Target, a DUF6894 domain-containing protein from Alphaproteobacteria: MPLFRFEVRTPTHVMLTHGMELADHTAARVEAAKRIGTLLHDHAGEVWLDQEWQMDVTNETGLLLYVIQVNTMKSAATQGS

Starting antibody Fv (heavy chain H: and light chain L:, each numbered sequentially): VH: EVQLVESGGGLVQPGGSLRLSCAASGFTLINDYVHWVRQAPGKGLEWVASIHMNTGRTSYADSVKGRFTISADTSKNTAYLQMNSLRAEDTAVYYCARDSVSDPYYWGQGTLVTVSS VL: DIQMTQSPSSLSASVGDRVTITCRASQSVMDELAWYQQKPGKAPKLLIYSASTLQSGVPSRFSGSRSGTDFTLTISSLQPEDFATYYCQQDLYLPWTFGQGTKVEIK

This is the structural model for those sequences.
């Protein structure tokens, strides 16, 4: 089975997994989406501090395969609160 | 046949410097992360720093930021930990660990760093 | 940082006993949990990764399980070579964080 690595980098921290065996690239994209969902759930306050998260999905040689980006912003009405 | 060997440990006075090496044989580190993990005498394990050997991406524990620098020389299949401004609390056995996508973690046997007057 | 709370900190057991060690993560680490065995003067030896996957060459008396943020290492029938200190480690996040260890001693 092919191997994938999932890495999330933010301005303030790194989330890195050991390699994971998954059935195919479709499974890797689904797993990436699940992992971002879990991270948002567990770190909901931090996403507003960092404002940008990027997950990179790589293969066993480090080749970048897929990217998920999460961005947050405050409107002018709430800036400074 | 597969080996990951730390070296460069020794006795150093507070404020001094050492450079540790983590050399691999029997496999190539270029696509791997290398982590340094330390263990103070009689204590548990503490992660110190990480580097991706190819991209040069690094991360550091707060306790060592600004004092330690992790680096890679892919042509020598070796990672380094430059330790500056050493303190007594840095006394530990320092392990390096290979973090490959394809293989479980592989740890070296460690090198002892003693920081004392 | 994710705190890994390991219990007990020590235990005494006899050969043949079933031993259970637990590790609780302060927040979700998914299945990204490893178990290590360490003997004096030696490097940590990986036993289990991904919460429940047995490392190659590790005896089948070792097993791991997960329930939410609670993880368990079980030794089904303790052998003389199993007297050591055991650590859990979350490897989802940098910094990696380890439990404080469980020393398994002969009774």
């Amino acid at each position: 089975m092919p191997l994938f690595r999932f890495e999330v980098r933010t301005p303030t921290h790194v989330m890195l997994t050991h390699g994971m065996e998954l059935a195919d690239h479709t499974a890797a994209r689904v797993e990436a989406a699940k992992r971002i969902g879990t991270l948002l759930h567990d770190h909901a306050g931090e996403v507003w501090l960092d404002q940008e998260w990027q997950m990179d999905v790589t293969n066993e040689t480090g080749l970048l395969l897929y990217v998920i980006q999460v961005n947050t912003m405050k409107s002018a009405a709430t800036q400074g609160s | 046949e597969v080996q990951l060997v730390e070296s460069g440990g020794g006795l150093v006075q507070p404020g001094g410097s050492l450079r540790l090496s983590c050399a691999a044989s029997g496999f190539t580190l270029i696509n791997d992360y290398v982590h340094w993990v330390r263990q103070a005498p009689g204590k548990g394990l503490e992660w110190v720093a990480s580097i991706h050997m190819n991209t040069g991406r690094t991360s550091y524990a707060d306790s060592v930021k600004g004092r330690f620098t992790i680096s890679a020389d892919t042509s020598k299949n070796t990672a380094y930990l430059q330790m500056n401004s050493l303190r007594a609390e840095d006394t530990a056995v320092y392990y390096c660990a290979r973090d490959s996508v394809s293989d479980p973690y592989y740890w070296g046997q460690g090198t002892l760093v003693t920081v004392s007057s | 940082d994710i705190q890994m709370t390991q219990s007990p900190s020590s235990l005494s057991a006899s050969v043949g006993d079933r031993v259970t060690i637990t590790c609780r993560a302060s927040q979700s680490v998914m299945d990204e949990l490893a178990w290590y065995q360490q003997k004096p003067g030696k490097a940590p030896k990986l036993l289990i990764y991904s919460a429940s996957t047995l490392q190659s060459g590790v005896p089948s008396r070792f097993s791991g399980s997960r329930s939410g943020t609670d993880f368990t290492l079980t030794i089904s029938s303790l052998q003389p070579e199993d007297f050591a200190t055991y650590y859990c480690q979350q490897d989802l996040y940098l910094p990696w964080t380890f439990g404080q260890g469980t020393k398994v001693e002969i009774k």

All structures and outcomes described here were computed, and none was measured.

## Variant 1

H:p.Thr58Gln altered a CDR-H2 residue that grazed target Arg9. H:p.Asp99Thr replaced a CDR-H3 aspartate that held target Arg5 by a salt bridge and a backbone hydrogen bond, and also hydrogen-bonded to His18. The predicted verdict was a large loss. No reliable pose emerged. Neutral threonine cannot form the salt bridge, a plausible cause, although the edits were not separated.

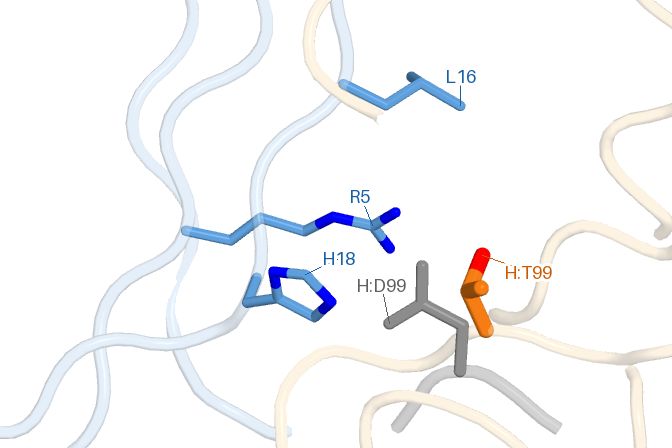
H:p.Asp99Thr with target Arg5, Leu16 and His18 (old side chain gray, new orange, target residues blue). In every panel, a dashed line is a polar contact in that particular model; the text follows the consensus of the predictions, so the two can differ.

## Variant 2

H:p.Tyr105His changed a CDR-H3 ring lying against target His18, and L:p.Leu92Asn changed a CDR-L3 residue paired backbone to backbone with target Leu16. Owing to these edits, the modelled complex weakened. Its pose was uncertain, so any role for the smaller, more polar side chains remained conjecture.

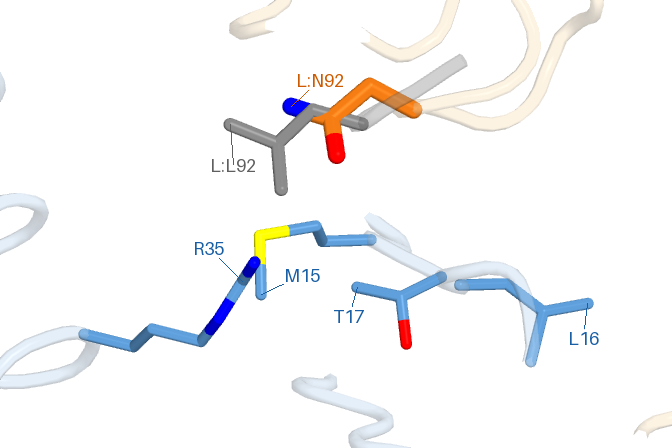
L:p.Leu92Asn with target Met15, Leu16, Thr17 and Arg35.

## Variant 3

H:p.Tyr33Arg replaced a CDR-H1 tyrosine that rested on target Arg5 and Leu16 and hydrogen-bonded to Glu7. L:p.Met30Gly removed a CDR-L1 side chain touching target Arg35 and Thr38. In predicted binding, this was a long step backward from the parent sequence. The binder could not be placed with confidence. A positive charge near target Arg5, the lost methionine packing, or both may have been responsible.

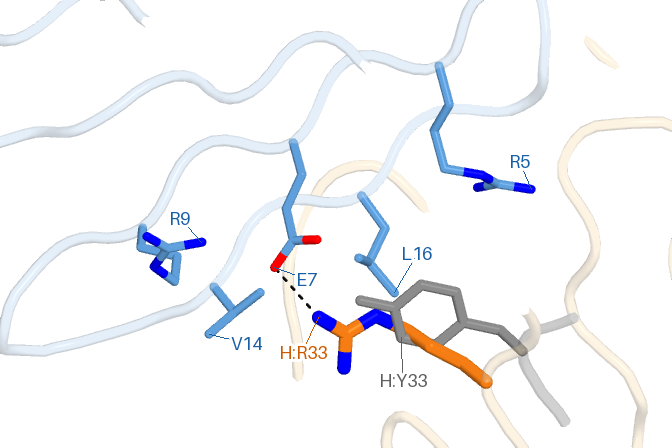
H:p.Tyr33Arg with target Arg5, Glu7, Arg9, Val14 and Leu16.

## Variant 4

H:p.Ser59Gly affected a CDR-H2 serine lightly touching target Arg9 and Val14, while H:p.Tyr105Ile removed the ring against target His18. The computed verdict was a loss. Neither new residue kept a stable target contact, and H:Asp99 lost its hydrogen bond to target His18. Reduced contact with that histidine, or added flexibility from glycine, could account for the result.

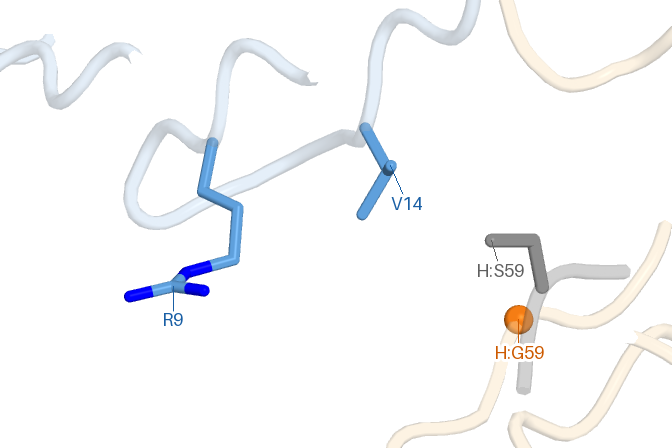
H:p.Ser59Gly with target Arg9 and Val14.

## Variant 5

H:p.Ser100Arg lengthened a CDR-H3 residue that brushed target Arg5, His18 and Gly19. With this edit, the predicted complex strengthened, and the variant became the parent sequence. The arginine only skimmed target Arg5. Elsewhere, H:Thr55 settled against target Gly62, and H:Arg57 stopped packing on target Arg9. These contacts did not clearly explain the gain.

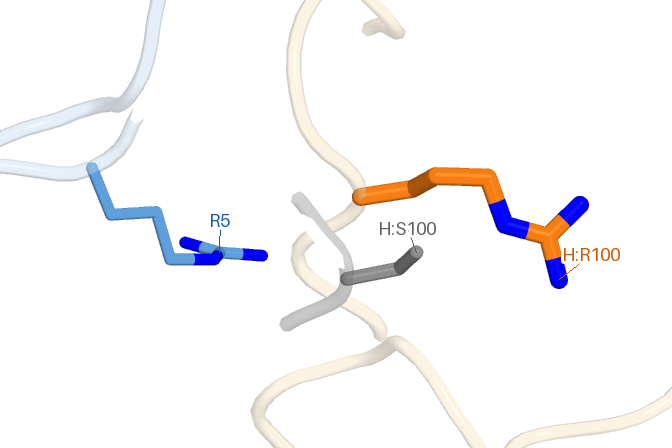
H:p.Ser100Arg with target Arg5.

## Variant 6

H:p.His52Asn changed a CDR-H2 histidine at the edge of the target's Glu60–Gly62 loop, and H:p.Ser59Lys extended the serine near target Arg9 and Val14. For modelled binding, the pair was a step backward. H:Asn52 hydrogen-bonded to target Glu7, while H:Lys59 reached target His13 and the Thr12 backbone. However, H:Tyr33 left target Arg5, H:Thr55 left Gly62, and H:Asn54 moved its hydrogen bond from Thr61 to Gly62. The new bonds apparently did not repay this rearrangement.

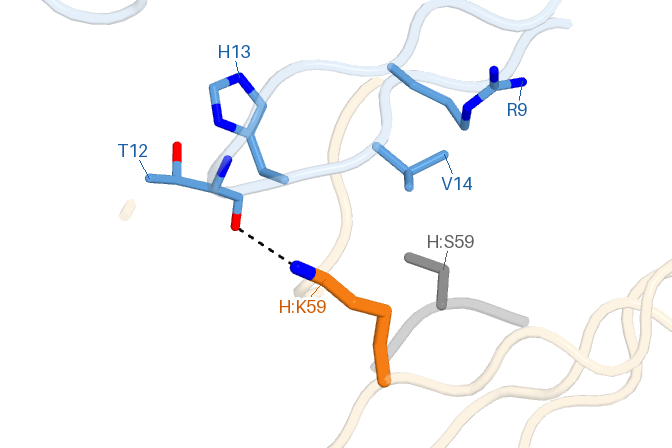
H:p.Ser59Lys with target Arg9, Thr12, His13 and Val14.

## Variant 7

H:p.Ser102Thr enlarged a CDR-H3 serine loosely touching target Leu3 and His18–Glu21. L:p.Leu92Gln replaced a leucine that now lay on target Met15. The prediction was a loss. H:Thr102 packed against target Leu3 and Glu21, L:Gln92 shifted to target Leu16, and H:Val101 lost target Glu60. Polar glutamine may have suited the nonpolar strand residues poorly, or the branched threonine may have nudged CDR-H3.

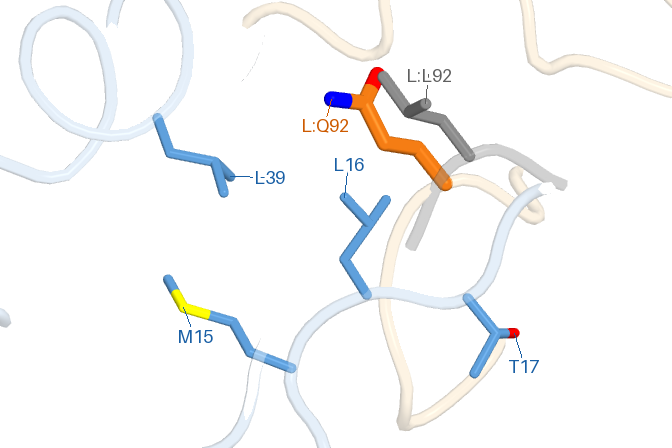
L:p.Leu92Gln with target Met15, Leu16, Thr17 and Leu39.

## Variant 8

H:p.His52Arg replaced the histidine bordering target Glu60–Gly62. H:p.Val101Pro replaced a CDR-H3 valine nestled among target Leu3, Arg5, Gly19, Met20 and Glu60. Together, the edits weakened the computed complex. H:Arg52 formed a salt bridge with target Glu7, but H:Pro101 retained only Arg5, and H:Thr55 again lost Gly62. Proline probably filled the valine's niche less well, although its own cost was not isolated.

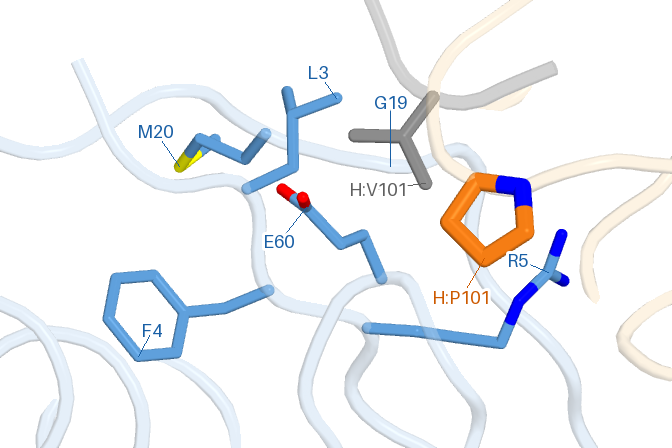
H:p.Val101Pro with target Leu3, Phe4, Arg5, Gly19, Met20 and Glu60.

## Variant 9

H:p.Asp99Tyr alone exchanged the salt-bridge partner of target Arg5 for an aromatic residue. Predicted binding fell far below that of the parent sequence. The tyrosine lay against target His18, and H:Asp32 took up a salt bridge with Arg5. Meanwhile, H:Tyr33 lost its packing on target Arg5, and H:Arg57 lost its bridge to target Asp56. This suggested that a compact acid at H:99 anchored the interface in a way that another nearby acid could not.

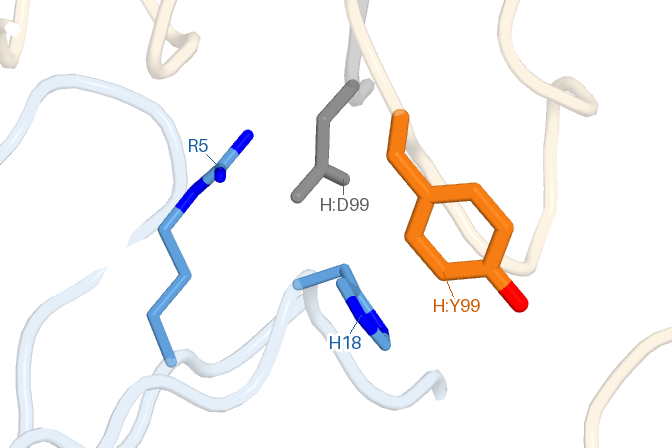
H:p.Asp99Tyr with target Arg5 and His18.

## Variant 10

H:p.His52Arg was next applied singly to the histidine that grazed target Glu60–Gly62. The modelled verdict was a loss. The arginine again bridged to target Glu7, but it also approached the like-charged Arg5. H:Thr55 lost target Gly62, H:Val101 lost Glu60, and H:Thr58 lost a backbone hydrogen bond to Arg9. Every variant altering H:His52 drew that position toward target Glu7 and loosened H:Thr55, suggesting that histidine better preserved the fit against the target loop. Charge repulsion may have added to the cost here.

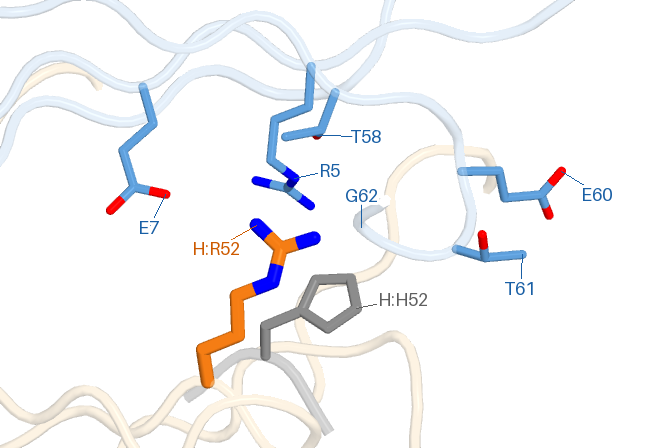
H:p.His52Arg with target Arg5, Glu7, Thr58, Glu60, Thr61 and Gly62.

## Variant 11

H:p.Val101Tyr enlarged the valine surrounded by target Leu3, Arg5, Gly19, Met20 and Glu60. H:p.Tyr105Leu removed the ring that had originally met target His18. Owing to the pair, the predicted complex weakened sharply. No dependable pose was obtained. Tyrosine may have been too large for the valine's niche, but the second edit could also have contributed.

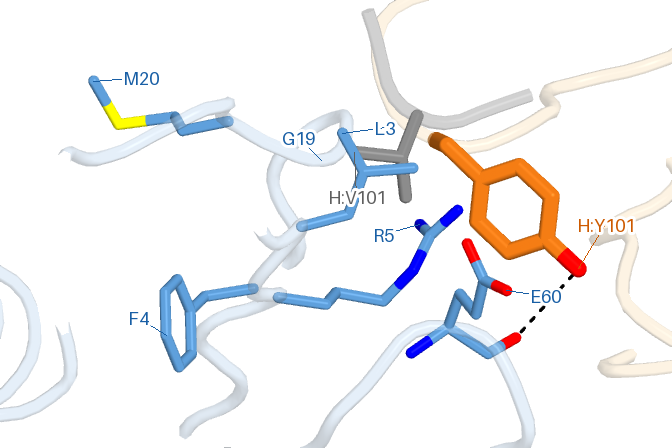
H:p.Val101Tyr with target Leu3, Phe4, Arg5, Gly19, Met20 and Glu60.

## Variant 12

H:p.Asp32Arg reversed the charge of a CDR-H1 residue without a stable target contact. H:p.Tyr33Leu replaced the tyrosine touching target Arg5, Glu7 and Leu16. In computed binding, this was neither a clear gain nor a clear loss, and the parent sequence was kept. H:Arg32 brushed target Arg5, while H:Leu33 preserved packing on Arg5 and Leu16 without the Glu7 hydrogen bond. H:Arg100 gained contact with target His18, perhaps offsetting losses that included the bridge from H:Arg57 to target Asp56. Packing at H:33 thus seemed more important than the hydroxyl.

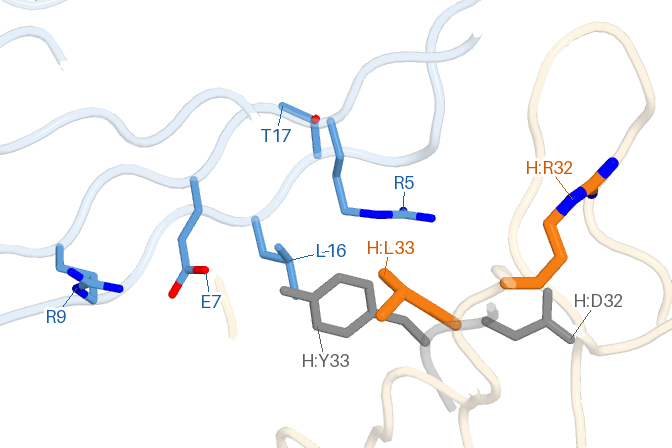
H:p.Tyr33Leu and H:p.Asp32Arg with target Arg5, Glu7, Arg9, Leu16 and Thr17.

## Variant 13

H:p.Ser102Ala trimmed the serine near target Leu3 and His18–Glu21. L:p.Tyr93Arg replaced a CDR-L3 tyrosine lying on target Met15 and Leu39. The predicted verdict was a gain, and both edits entered the parent sequence. H:Ala102 packed against target Met20. L:Arg93 lay along target His13 and Met15 and formed a salt bridge with the helical Glu46, while L:Ser28 gained a hydrogen bond to target Asp42. Alanine plausibly suited its nonpolar neighbour, and arginine offered both a packing stem and a complementary charge, but their contributions were not separated.

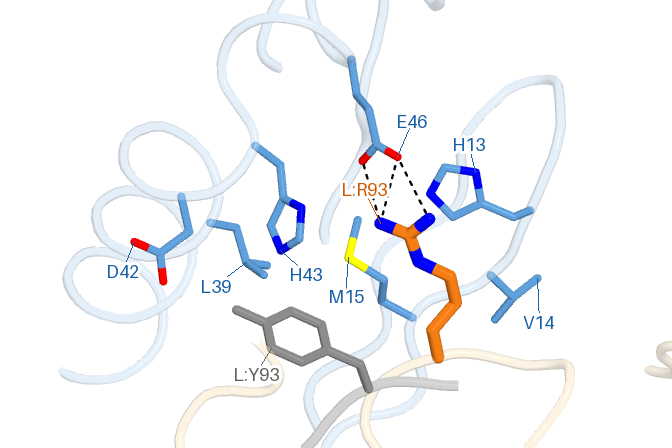
L:p.Tyr93Arg with target His13, Val14, Met15, Leu39, Asp42, His43 and Glu46.

## Variant 14

H:p.Asp99Tyr, removing the salt bridge to target Arg5, was combined with H:p.Tyr105Trp, at a position that no longer touched the target steadily. With both edits, the modelled complex weakened greatly. Its pose could not be established. Since H:p.Asp99Tyr had been very costly alone, it was the likelier cause.

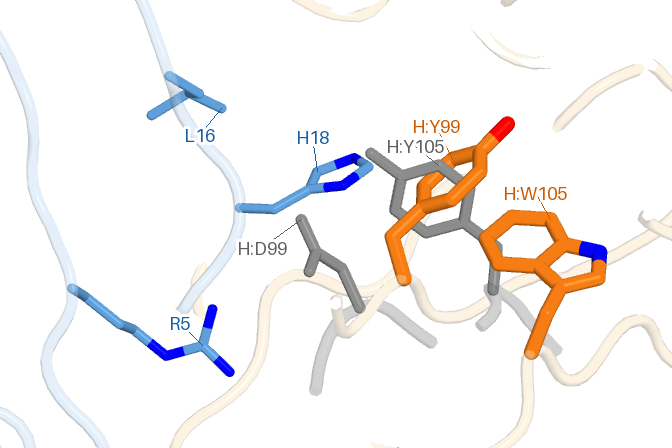
H:p.Asp99Tyr and H:p.Tyr105Trp with target Arg5, Leu16 and His18.

## Variant 15

H:p.Thr58Arg changed the threonine grazing target Arg9, and L:p.Ser50Val changed a CDR-L2 serine with no stable target contact. In predicted binding, the pair improved on the parent sequence and was carried forward. H:Arg58 made no lasting target contact, whereas L:Val50 packed against target His18. Hydrogen bonds appeared from L:Glu32 to target His18 and from the H:Asn31 backbone to target Arg5, and L:Leu92 packed on target Met15. A nonpolar surface against the histidine ring may have helped, although neither edit was tested alone.

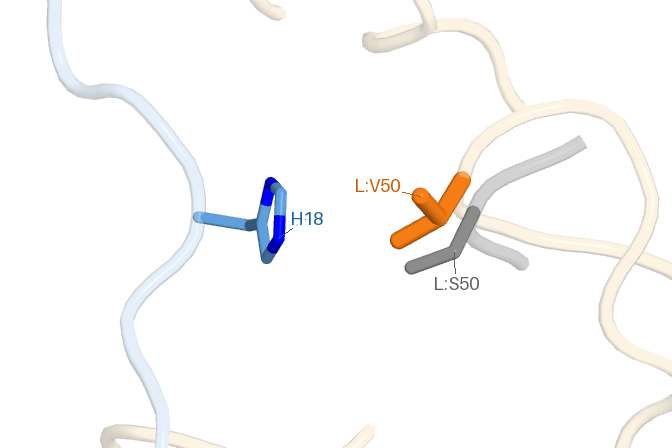
L:p.Ser50Val with target His18.

## Final design and target preferences

Variant 15 was the best overall, with a confidently modelled interface and far better predicted binding than the start. It carried H:p.Thr58Arg, H:p.Ser100Arg, H:p.Ser102Ala, L:p.Ser50Val and L:p.Tyr93Arg.

Final sequence: VH: EVQLVESGGGLVQPGGSLRLSCAASGFTLINDYVHWVRQAPGKGLEWVASIHMNTGRRSYADSVKGRFTISADTSKNTAYLQMNSLRAEDTAVYYCARDRVADPYYWGQGTLVTVSS VL: DIQMTQSPSSLSASVGDRVTITCRASQSVMDELAWYQQKPGKAPKLLIYVASTLQSGVPSRFSGSRSGTDFTLTISSLQPEDFATYYCQQDLRLPWTFGQGTKVEIK

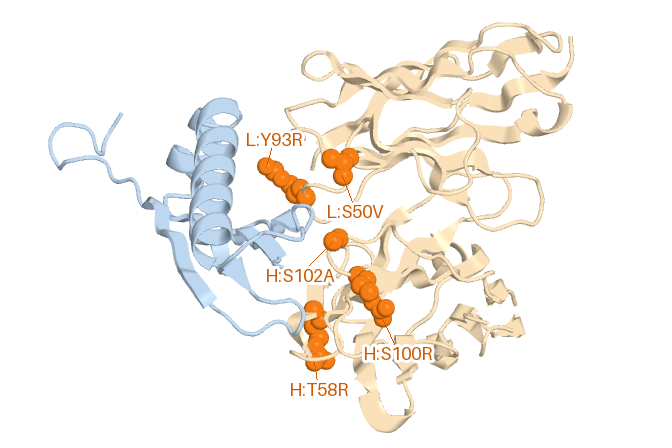
The whole final complex, with the target pale blue, the binder pale orange and side chains differing from the start as orange spheres.

On the target's charged strands, the predictions favored aspartate at H:99 against Arg5, with a tyrosine, or possibly leucine, at H:33 covering Arg5 and Leu16. H:Arg57, never varied, bridged target Glu7 and Asp56. Compact nonpolar residues suited the target loops: H:Val101 near Leu3 and Gly19, H:Ala102 on Met20 and L:Val50 on His18. L:Leu92 and L:Leu94 paired with the backbone of the target's Val14–Leu16 strand and covered its nonpolar side chains, while L:Arg93 reached target Glu46. Arginine was also favored at H:100, for unclear reasons.

The predictions most clearly disfavored removing the acid at H:99 or placing arginine at H:52. Paired edits argued more tentatively against arginine at H:33, proline or tyrosine at H:101, polar residues at L:92 and replacement of H:Tyr105. New hydrogen bonds and salt bridges were generally not favored when they came at the expense of established contacts.